Designing an antibody against SdhE

A phenylalanine sits on a loop of the bacterial FAD assembly factor SdhE, with arginines, a lysine and a glutamate on the helices to either side. That mix of aromatic ring and charged neighbors was part of the site facing an antibody Fv. Every structure here, and every gain, loss or tie, is a computational estimate rather than a measurement.

The target: MKINKKQMLRKLFWDRNIDTGYMLSLLEGKPELIPGDKIDLYRRFLNSCDWYTLLNLFSVDILKDEILDEKVISRLFPKELREKYRYAKKILSE

The starting antibody: VH: EVQLVESGPALVKPTQTLTLTCSFSGFSLDTSDIGISWIRQPPGKALEWLALITHIISEDYITYSSSLKTRLTISKDTSKSQVVLTMTNMDPVDTATYYCARQPLFSLGFHRDLDLWGRGTLVTVSS VL: QPVLTQPPSASGTPGQRVTISCSGSSSNLFDDSVSWYQQVPGTAPKLLIYGDSRRASGVPDRFSGSKSATSASLAISGLQSEDEADYYCAAPDYVEDQPWVFGGGTKLTVL

Modelled complex:
């Protein structure tokens, strides 16, 4: 079943009145209004979505090259979560 | 209404184990995206973070202050809406007000803050 | 052992602007955002500023926050007598896996 990115963004930011159009624009490669917004969005996905949901939302190339990047992973808590995603990137790169 | 209330003994003797309970209402820890931290404050001194328990996706994650790691254990009982902190081998220098605080894991900008604090409970360690 | 350093005290008269600084023992403490907490004597701390500069709900707009690569700052304009409190900065340390490092606190006196 294909998961709609807009619906997922509303679920991830349930605690906020957010501009899903802006967040979608970040996923499409448009410029950030505030530096770090894209890293923060990727961190939210990694904290809130199980692995199968991430594979349904994003291509393997985007997961491997953009989301599972050290600038994102290094800003997760705790250390065990960082190591789990580093391992996932390793598997995707094989 | 969202609340946190700390409970535990007001007086503990040196070497004893302290057990503190954070009772909360108005939210649930069996949903993802919320954590509870414990913070202490010796009389007239600064805040010191002690421990965090979170629920991320399907697992609980626990982090302790590096300096106190060997003395601390944090756990939760979601059926009772409680988080429990134990601290072993108490010493007079551990005399402090102990707070529990809620940490939403997500906000715009990713920075989760301690957005709701309990009133605190004073624990005195003395013979 | 990460340390956030604040001046131990600050003071001002009603109507003035006061700035409280927060500096880190290493640059990684400011790789992410800083939050600020107000503690009126005898009460629990409460969230004042998060995300470097965003005000928590109900916080007057005379409170503002900012951050550079090496320091963070809380500014209070139009100082009022109820602003007399202790102020703490806090930041995560991802290198040492410590989600919260608190500053030493600043006691603000309104003269």

Numbering runs sequentially along each chain. Antibody residues are marked heavy or light, and the rest belong to SdhE. At the start, light Pro92, Tyr94, Asp97 and Pro99 gathered around that phenylalanine, Phe77, while heavy Ile56 and Ile57 lay against Asn47. Each round altered the parent, the best design so far.

Round 1 changed heavy threonine 54 to arginine, heavy arginine 112 to phenylalanine and light proline 92 to threonine. In predicted binding, this was a large improvement, and it became the parent. Neither heavy position had held a steady contact. Now heavy Arg54 hydrogen-bonded to the backbone of Phe77 and heavy Phe112 packed against that residue, while light Thr92 kept the proline's contact. Enclosing Phe77 more fully probably helped, though no substitution can take the credit alone.

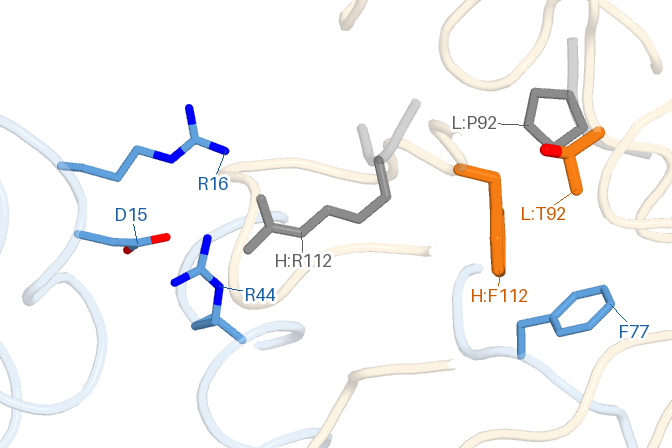
Heavy arginine 112 to phenylalanine and light proline 92 to threonine near Phe77, with old side chains gray, new ones orange and target residues blue. Throughout, dashed lines are the polar contacts of just the one model drawn; the description keeps to bonds found in a majority of the models.

Round 2 brought heavy serine 107 to tyrosine, light aspartate 32 to glutamate and light proline 99 to serine. The modelled grip loosened. Heavy Tyr107 traded a hydrogen bond to Arg16 for packing, and light Ser99 still touched Phe77. Light Glu32 formed salt bridges with Arg43 and Arg75, but light Tyr94 lost its backbone hydrogen bond to Arg82.

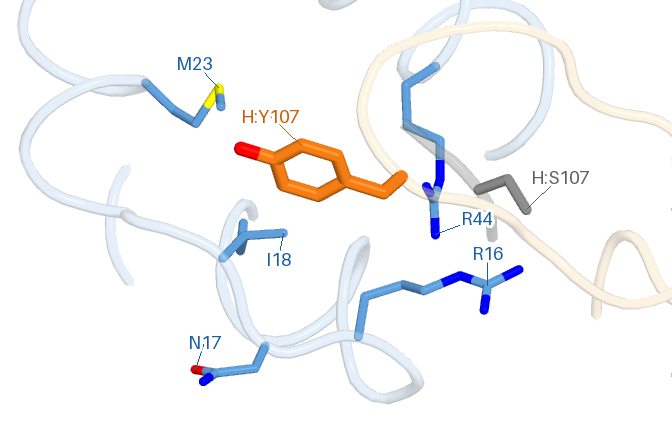
Heavy serine 107 to tyrosine, with Arg16, Ile18 and Arg44.

Round 3 tried heavy serine 32 to glycine, heavy phenylalanine 106 to threonine and heavy phenylalanine 112 to threonine, which seemed to hurt predicted binding. Heavy position 32 had little contact to lose, and heavy Thr106 kept the backbone hydrogen bond to Arg44. The clearest loss was at heavy 112, where threonine was apparently too short to reach Phe77.

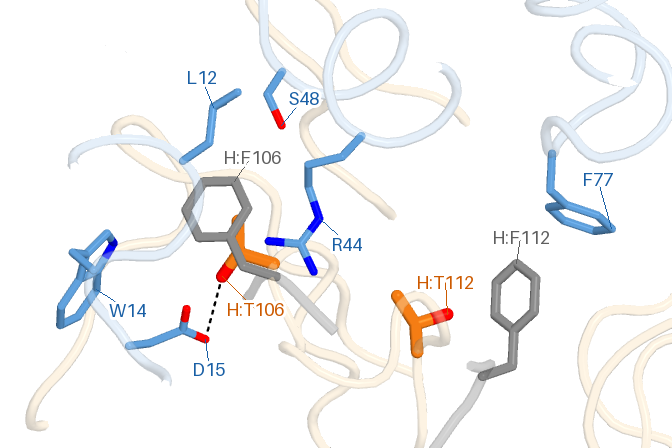
Heavy phenylalanines 106 and 112 to threonine, with Arg44, Ser48 and Phe77.

Round 4 changed heavy glutamate 59 to lysine, proline 104 to leucine, leucine 105 to glycine and leucine 108 to phenylalanine. Computed affinity stood above the parent's, and all four were carried forward. Heavy Phe108 spread across Tyr22, Met23, Leu26 and Asp37, where leucine had reached only Met23, so a broad ring plausibly suited this largely hydrophobic patch. The charge reversal at heavy 59 switched its salt bridge from Lys84 to Glu80. Heavy Leu104 picked up Asp15, while heavy Gly105 gave up Trp14.

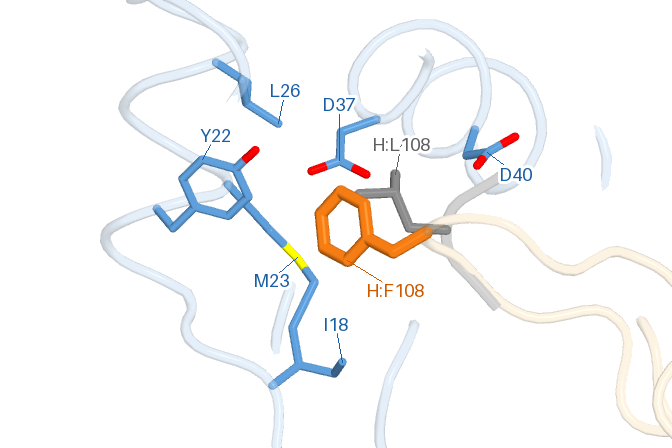
Heavy leucine 108 to phenylalanine beside Tyr22, Met23, Leu26 and Asp37, with the old binder laid onto the new pose.

Round 5 combined heavy isoleucine 56 to threonine, light tyrosine 94 to tryptophan and light aspartate 97 to tyrosine. These substitutions sharply reduced predicted affinity. The complex could not be modelled reliably, so only the old contacts offer clues. Heavy Ile56 had packed against Asn47 and Leu81, light Tyr94 against Arg75 and Phe77, and light Asp97 had bonded to the Lys79 backbone and paired with Arg82. Disturbing them together may have been too much.

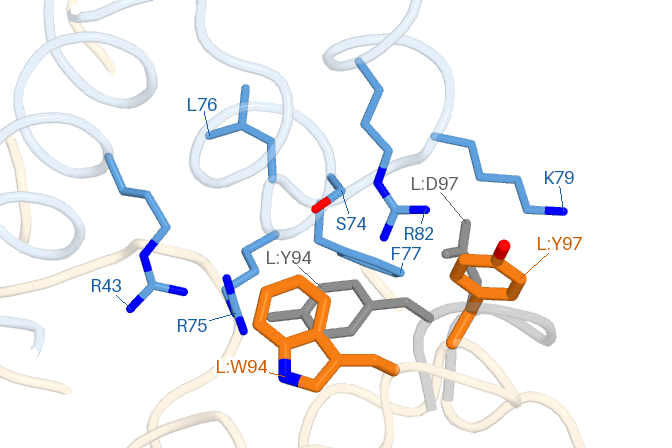
Light tyrosine 94 to tryptophan and aspartate 97 to tyrosine, with Arg75, Phe77, Lys79 and Arg82.

In round 6, heavy aspartate 33 to leucine, heavy isoleucine 34 to valine and light tyrosine 94 to asparagine made a step backward in predicted binding. Heavy Leu33 gained packing on Arg44 and Asn47, and heavy Val34 stayed on Trp14. Light Asn94, however, only grazed the target, surrendering the tyrosine's contacts with Arg75 and Phe77, which was the likeliest cost.

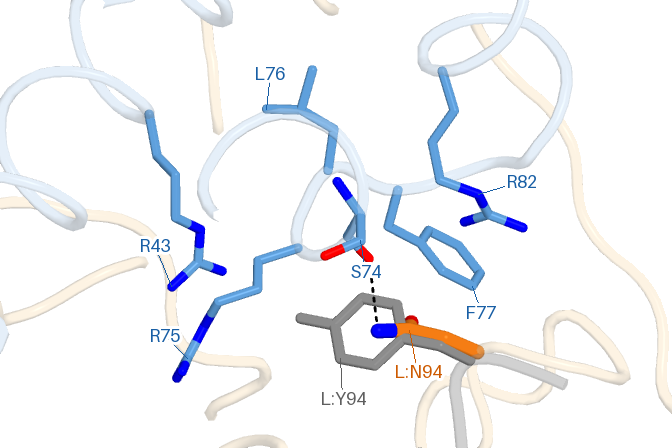
Light tyrosine 94 to asparagine, with Ser74, Arg75, Phe77 and Arg82.

Round 7 altered heavy phenylalanine 112 to methionine and light threonine 92 to serine. The computed hold weakened. Both new side chains still met Phe77, so their own contacts explain little. Elsewhere, heavy Thr63 slipped off Phe77 and light Arg54 lost a salt bridge to Asp37.

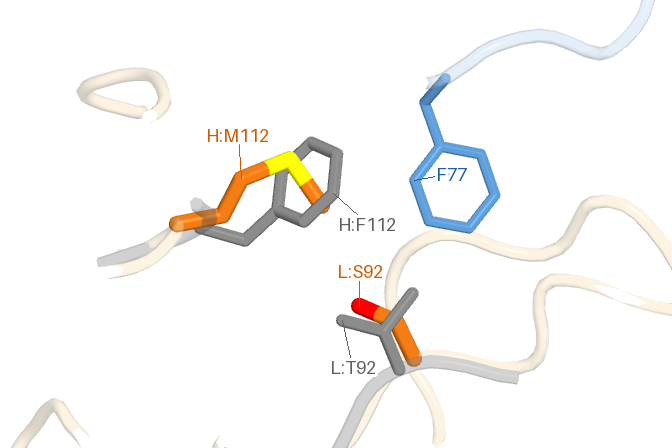
Heavy phenylalanine 112 to methionine and light threonine 92 to serine, beside Phe77.

Round 8 tested heavy isoleucine 57 to valine, leucine 104 to tyrosine and histidine 111 to glycine, plus light glutamine 98 to glutamate. The set looked about neutral in the prediction, and the parent stayed. Heavy Val57 lost Asp50 but made a backbone hydrogen bond with Asn47. Heavy Tyr104 bonded to Arg16, heavy Gly111 let go of Arg43, and light 98 remained peripheral. Gains and losses may have cancelled.

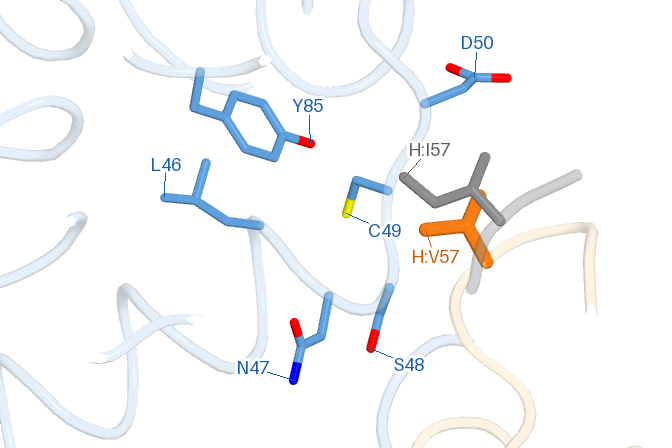
Heavy isoleucine 57 to valine, with Asn47, Ser48, Cys49 and Asp50.

Round 9 changed heavy aspartate 33 to serine, isoleucine 57 to leucine, phenylalanine 110 to tyrosine and aspartate 113 to serine. Expected affinity fell below the parent's. Heavy Ser33 stayed marginal, heavy Leu57 kept the same partners, and heavy Tyr110 gained a hydrogen bond to Asn47. But heavy Ser113 could not pair with Arg16 as aspartate had, and salt bridges from the light chain to Arg43 and Asp37 vanished, perhaps outweighing that gain.

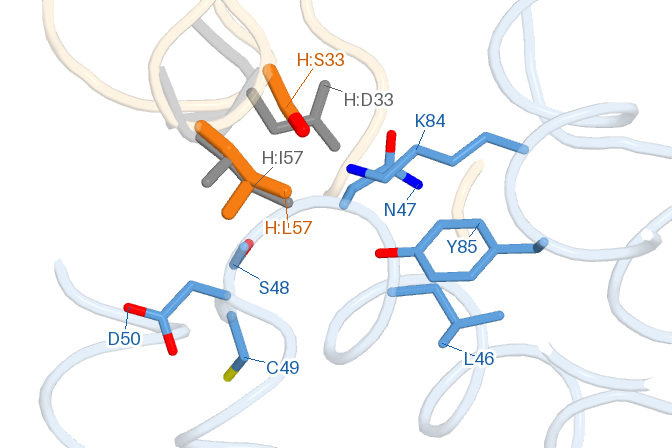
Heavy isoleucine 57 to leucine and aspartate 33 to serine, with Asn47, Ser48, Cys49 and Asp50.

In round 10, heavy leucine 104 to proline, phenylalanine 108 to tyrosine and histidine 111 to arginine reduced modelled affinity. Heavy Pro104 lost Asp15, heavy Arg111 lost Arg43, and heavy Tyr108 left the Met23 patch altogether. A hydroxyl may be unwelcome there, although the other substitutions could also have shifted the loop.

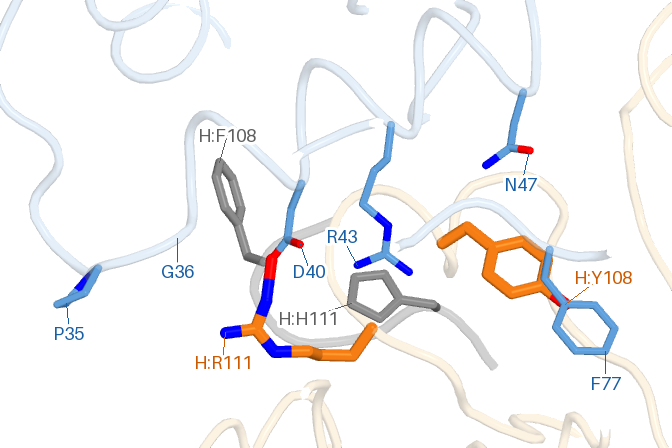
Heavy phenylalanine 108 to tyrosine and histidine 111 to arginine, with Asp40, Arg43 and Asn47, the old binder laid onto the new pose.

In round 11, heavy arginine 54 to threonine, glycine 105 to alanine and phenylalanine 108 to threonine set predicted binding back. The hydrogen bond from heavy 54 to the Phe77 backbone disappeared, and heavy Ala105 made no steady contact. Small, polar heavy Thr108 merely brushed Arg16 and Asp40, again leaving the hydrophobic patch behind.

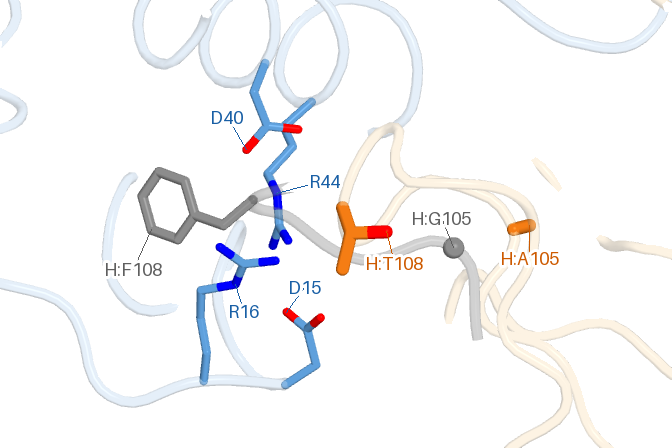
Heavy phenylalanine 108 to threonine and glycine 105 to alanine, with Arg16, Asp40 and Arg44, the old binder laid onto the new pose.

Round 12 changed heavy lysine 59 to arginine and light proline 99 to glycine. The predicted grip loosened greatly. Heavy Arg59 kept the salt bridge to Glu80, whereas light Gly99 all but lost Phe77. Replacing a rigid proline may have let the loop relax, which would also fit the serine in round 2.

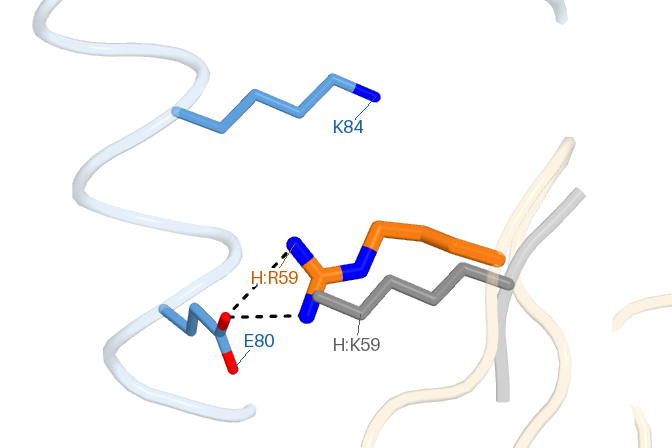
Heavy lysine 59 to arginine, with Glu80 and Lys84.

Round 13 tried heavy isoleucine 56 to serine, heavy phenylalanine 112 to methionine and light glutamine 98 to methionine, which appeared to hurt computed binding badly. Heavy Ser56 hydrogen-bonded to the Asn47 backbone but no longer packed on Leu81. This time heavy Met112 missed Phe77, and light Met98 hardly touched it. The new polar bond seemed poor compensation for lost hydrophobic packing.

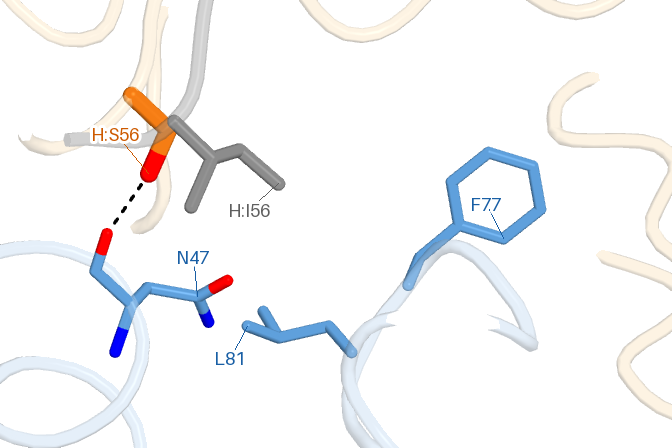
Heavy isoleucine 56 to serine, with Asn47, Phe77 and Leu81.

Round 14 changed heavy tyrosine 61 to phenylalanine, serine 107 to arginine and phenylalanine 112 to leucine, plus light aspartate 31 to glutamate. Predicted affinity stood about level with the parent's, and the parent was kept. Heavy Phe61 held Pro78 and Glu80 and added Leu81, while heavy Arg107 found no partner. Light Glu31 exchanged a backbone hydrogen bond to Arg75 for a salt bridge. Heavy Leu112 stayed on Phe77, suggesting that this position need not be aromatic.

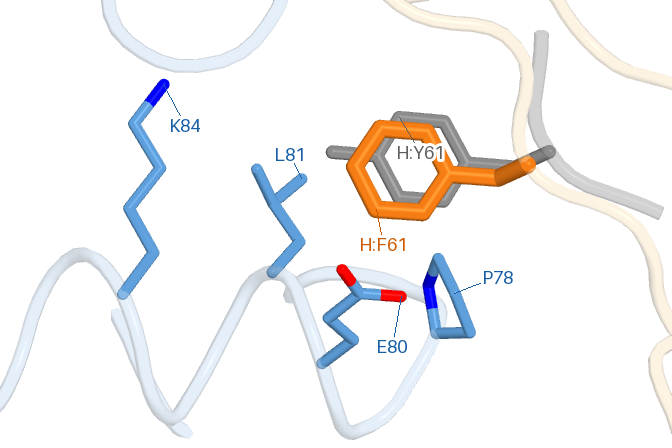
Heavy tyrosine 61 to phenylalanine, with Pro78, Glu80 and Leu81.

In round 15, light serine 33 to tyrosine and light tyrosine 50 to proline enhanced predicted affinity, and both were kept. Light Tyr33 packed against Asp40 and hydrogen-bonded to it, a reach the serine had lacked. Light Pro50, in the framework, gave up a hydrogen bond to Arg16. Heavy Arg54 and Phe106 also gained contacts, so the benefit may have come partly from the interface resettling.

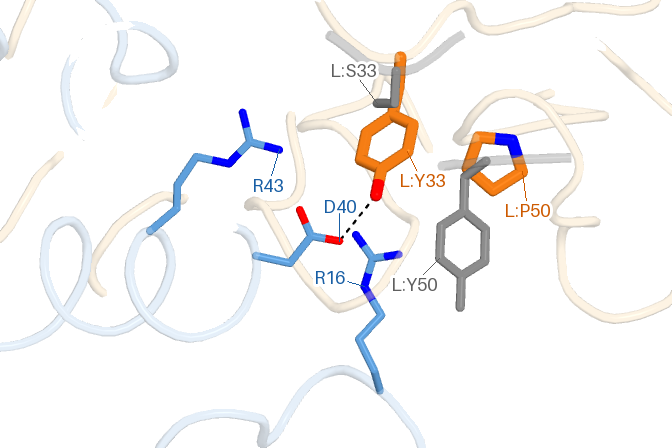
Light serine 33 to tyrosine and tyrosine 50 to proline, with Arg16, Asp40 and Arg43.

That design was the best overall. It combined rounds 1, 4 and 15, had a confidently modelled interface, and was predicted to bind far better than the start.

The final antibody: VH: EVQLVESGPALVKPTQTLTLTCSFSGFSLDTSDIGISWIRQPPGKALEWLALIRHIISKDYITYSSSLKTRLTISKDTSKSQVVLTMTNMDPVDTATYYCARQLGFSFGFHFDLDLWGRGTLVTVSS VL: QPVLTQPPSASGTPGQRVTISCSGSSSNLFDDYVSWYQQVPGTAPKLLIPGDSRRASGVPDRFSGSKSATSASLAISGLQSEDEADYYCAATDYVEDQPWVFGGGTKLTVL

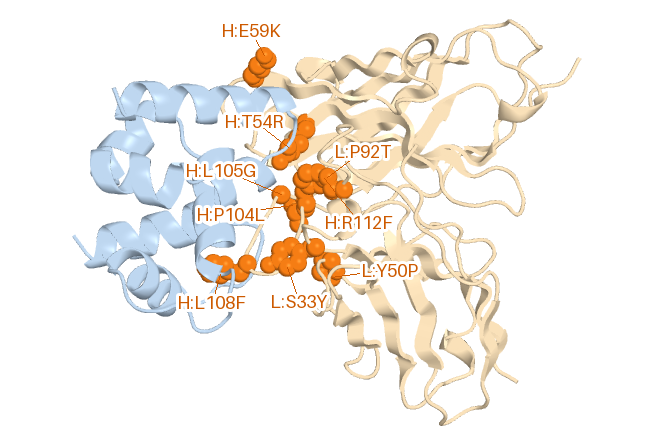
The final complex, with SdhE pale blue, the antibody pale orange and side chains that differ from the start as orange spheres.

Since substitutions always came in groups, the lessons for single positions are inferences. The predictions favor surrounding Phe77 with a bulky hydrophobe at heavy 112 (phenylalanine, or possibly leucine), tyrosine at light 94 and proline at light 99, with heavy Arg54 bonding to its backbone. They also favor phenylalanine at heavy 108 for Met23 and Leu26, and isoleucine at heavy 56 for Leu81. Around that packing, they favor matched polar partners: light Asp97 for Arg82, light Asp32 for Arg43, heavy Lys59 for Glu80 and light Tyr33 for Asp40. They argue against small or polar replacements at the hydrophobic anchors, methionine at heavy 112, and giving up established packing for an extra hydrogen bond.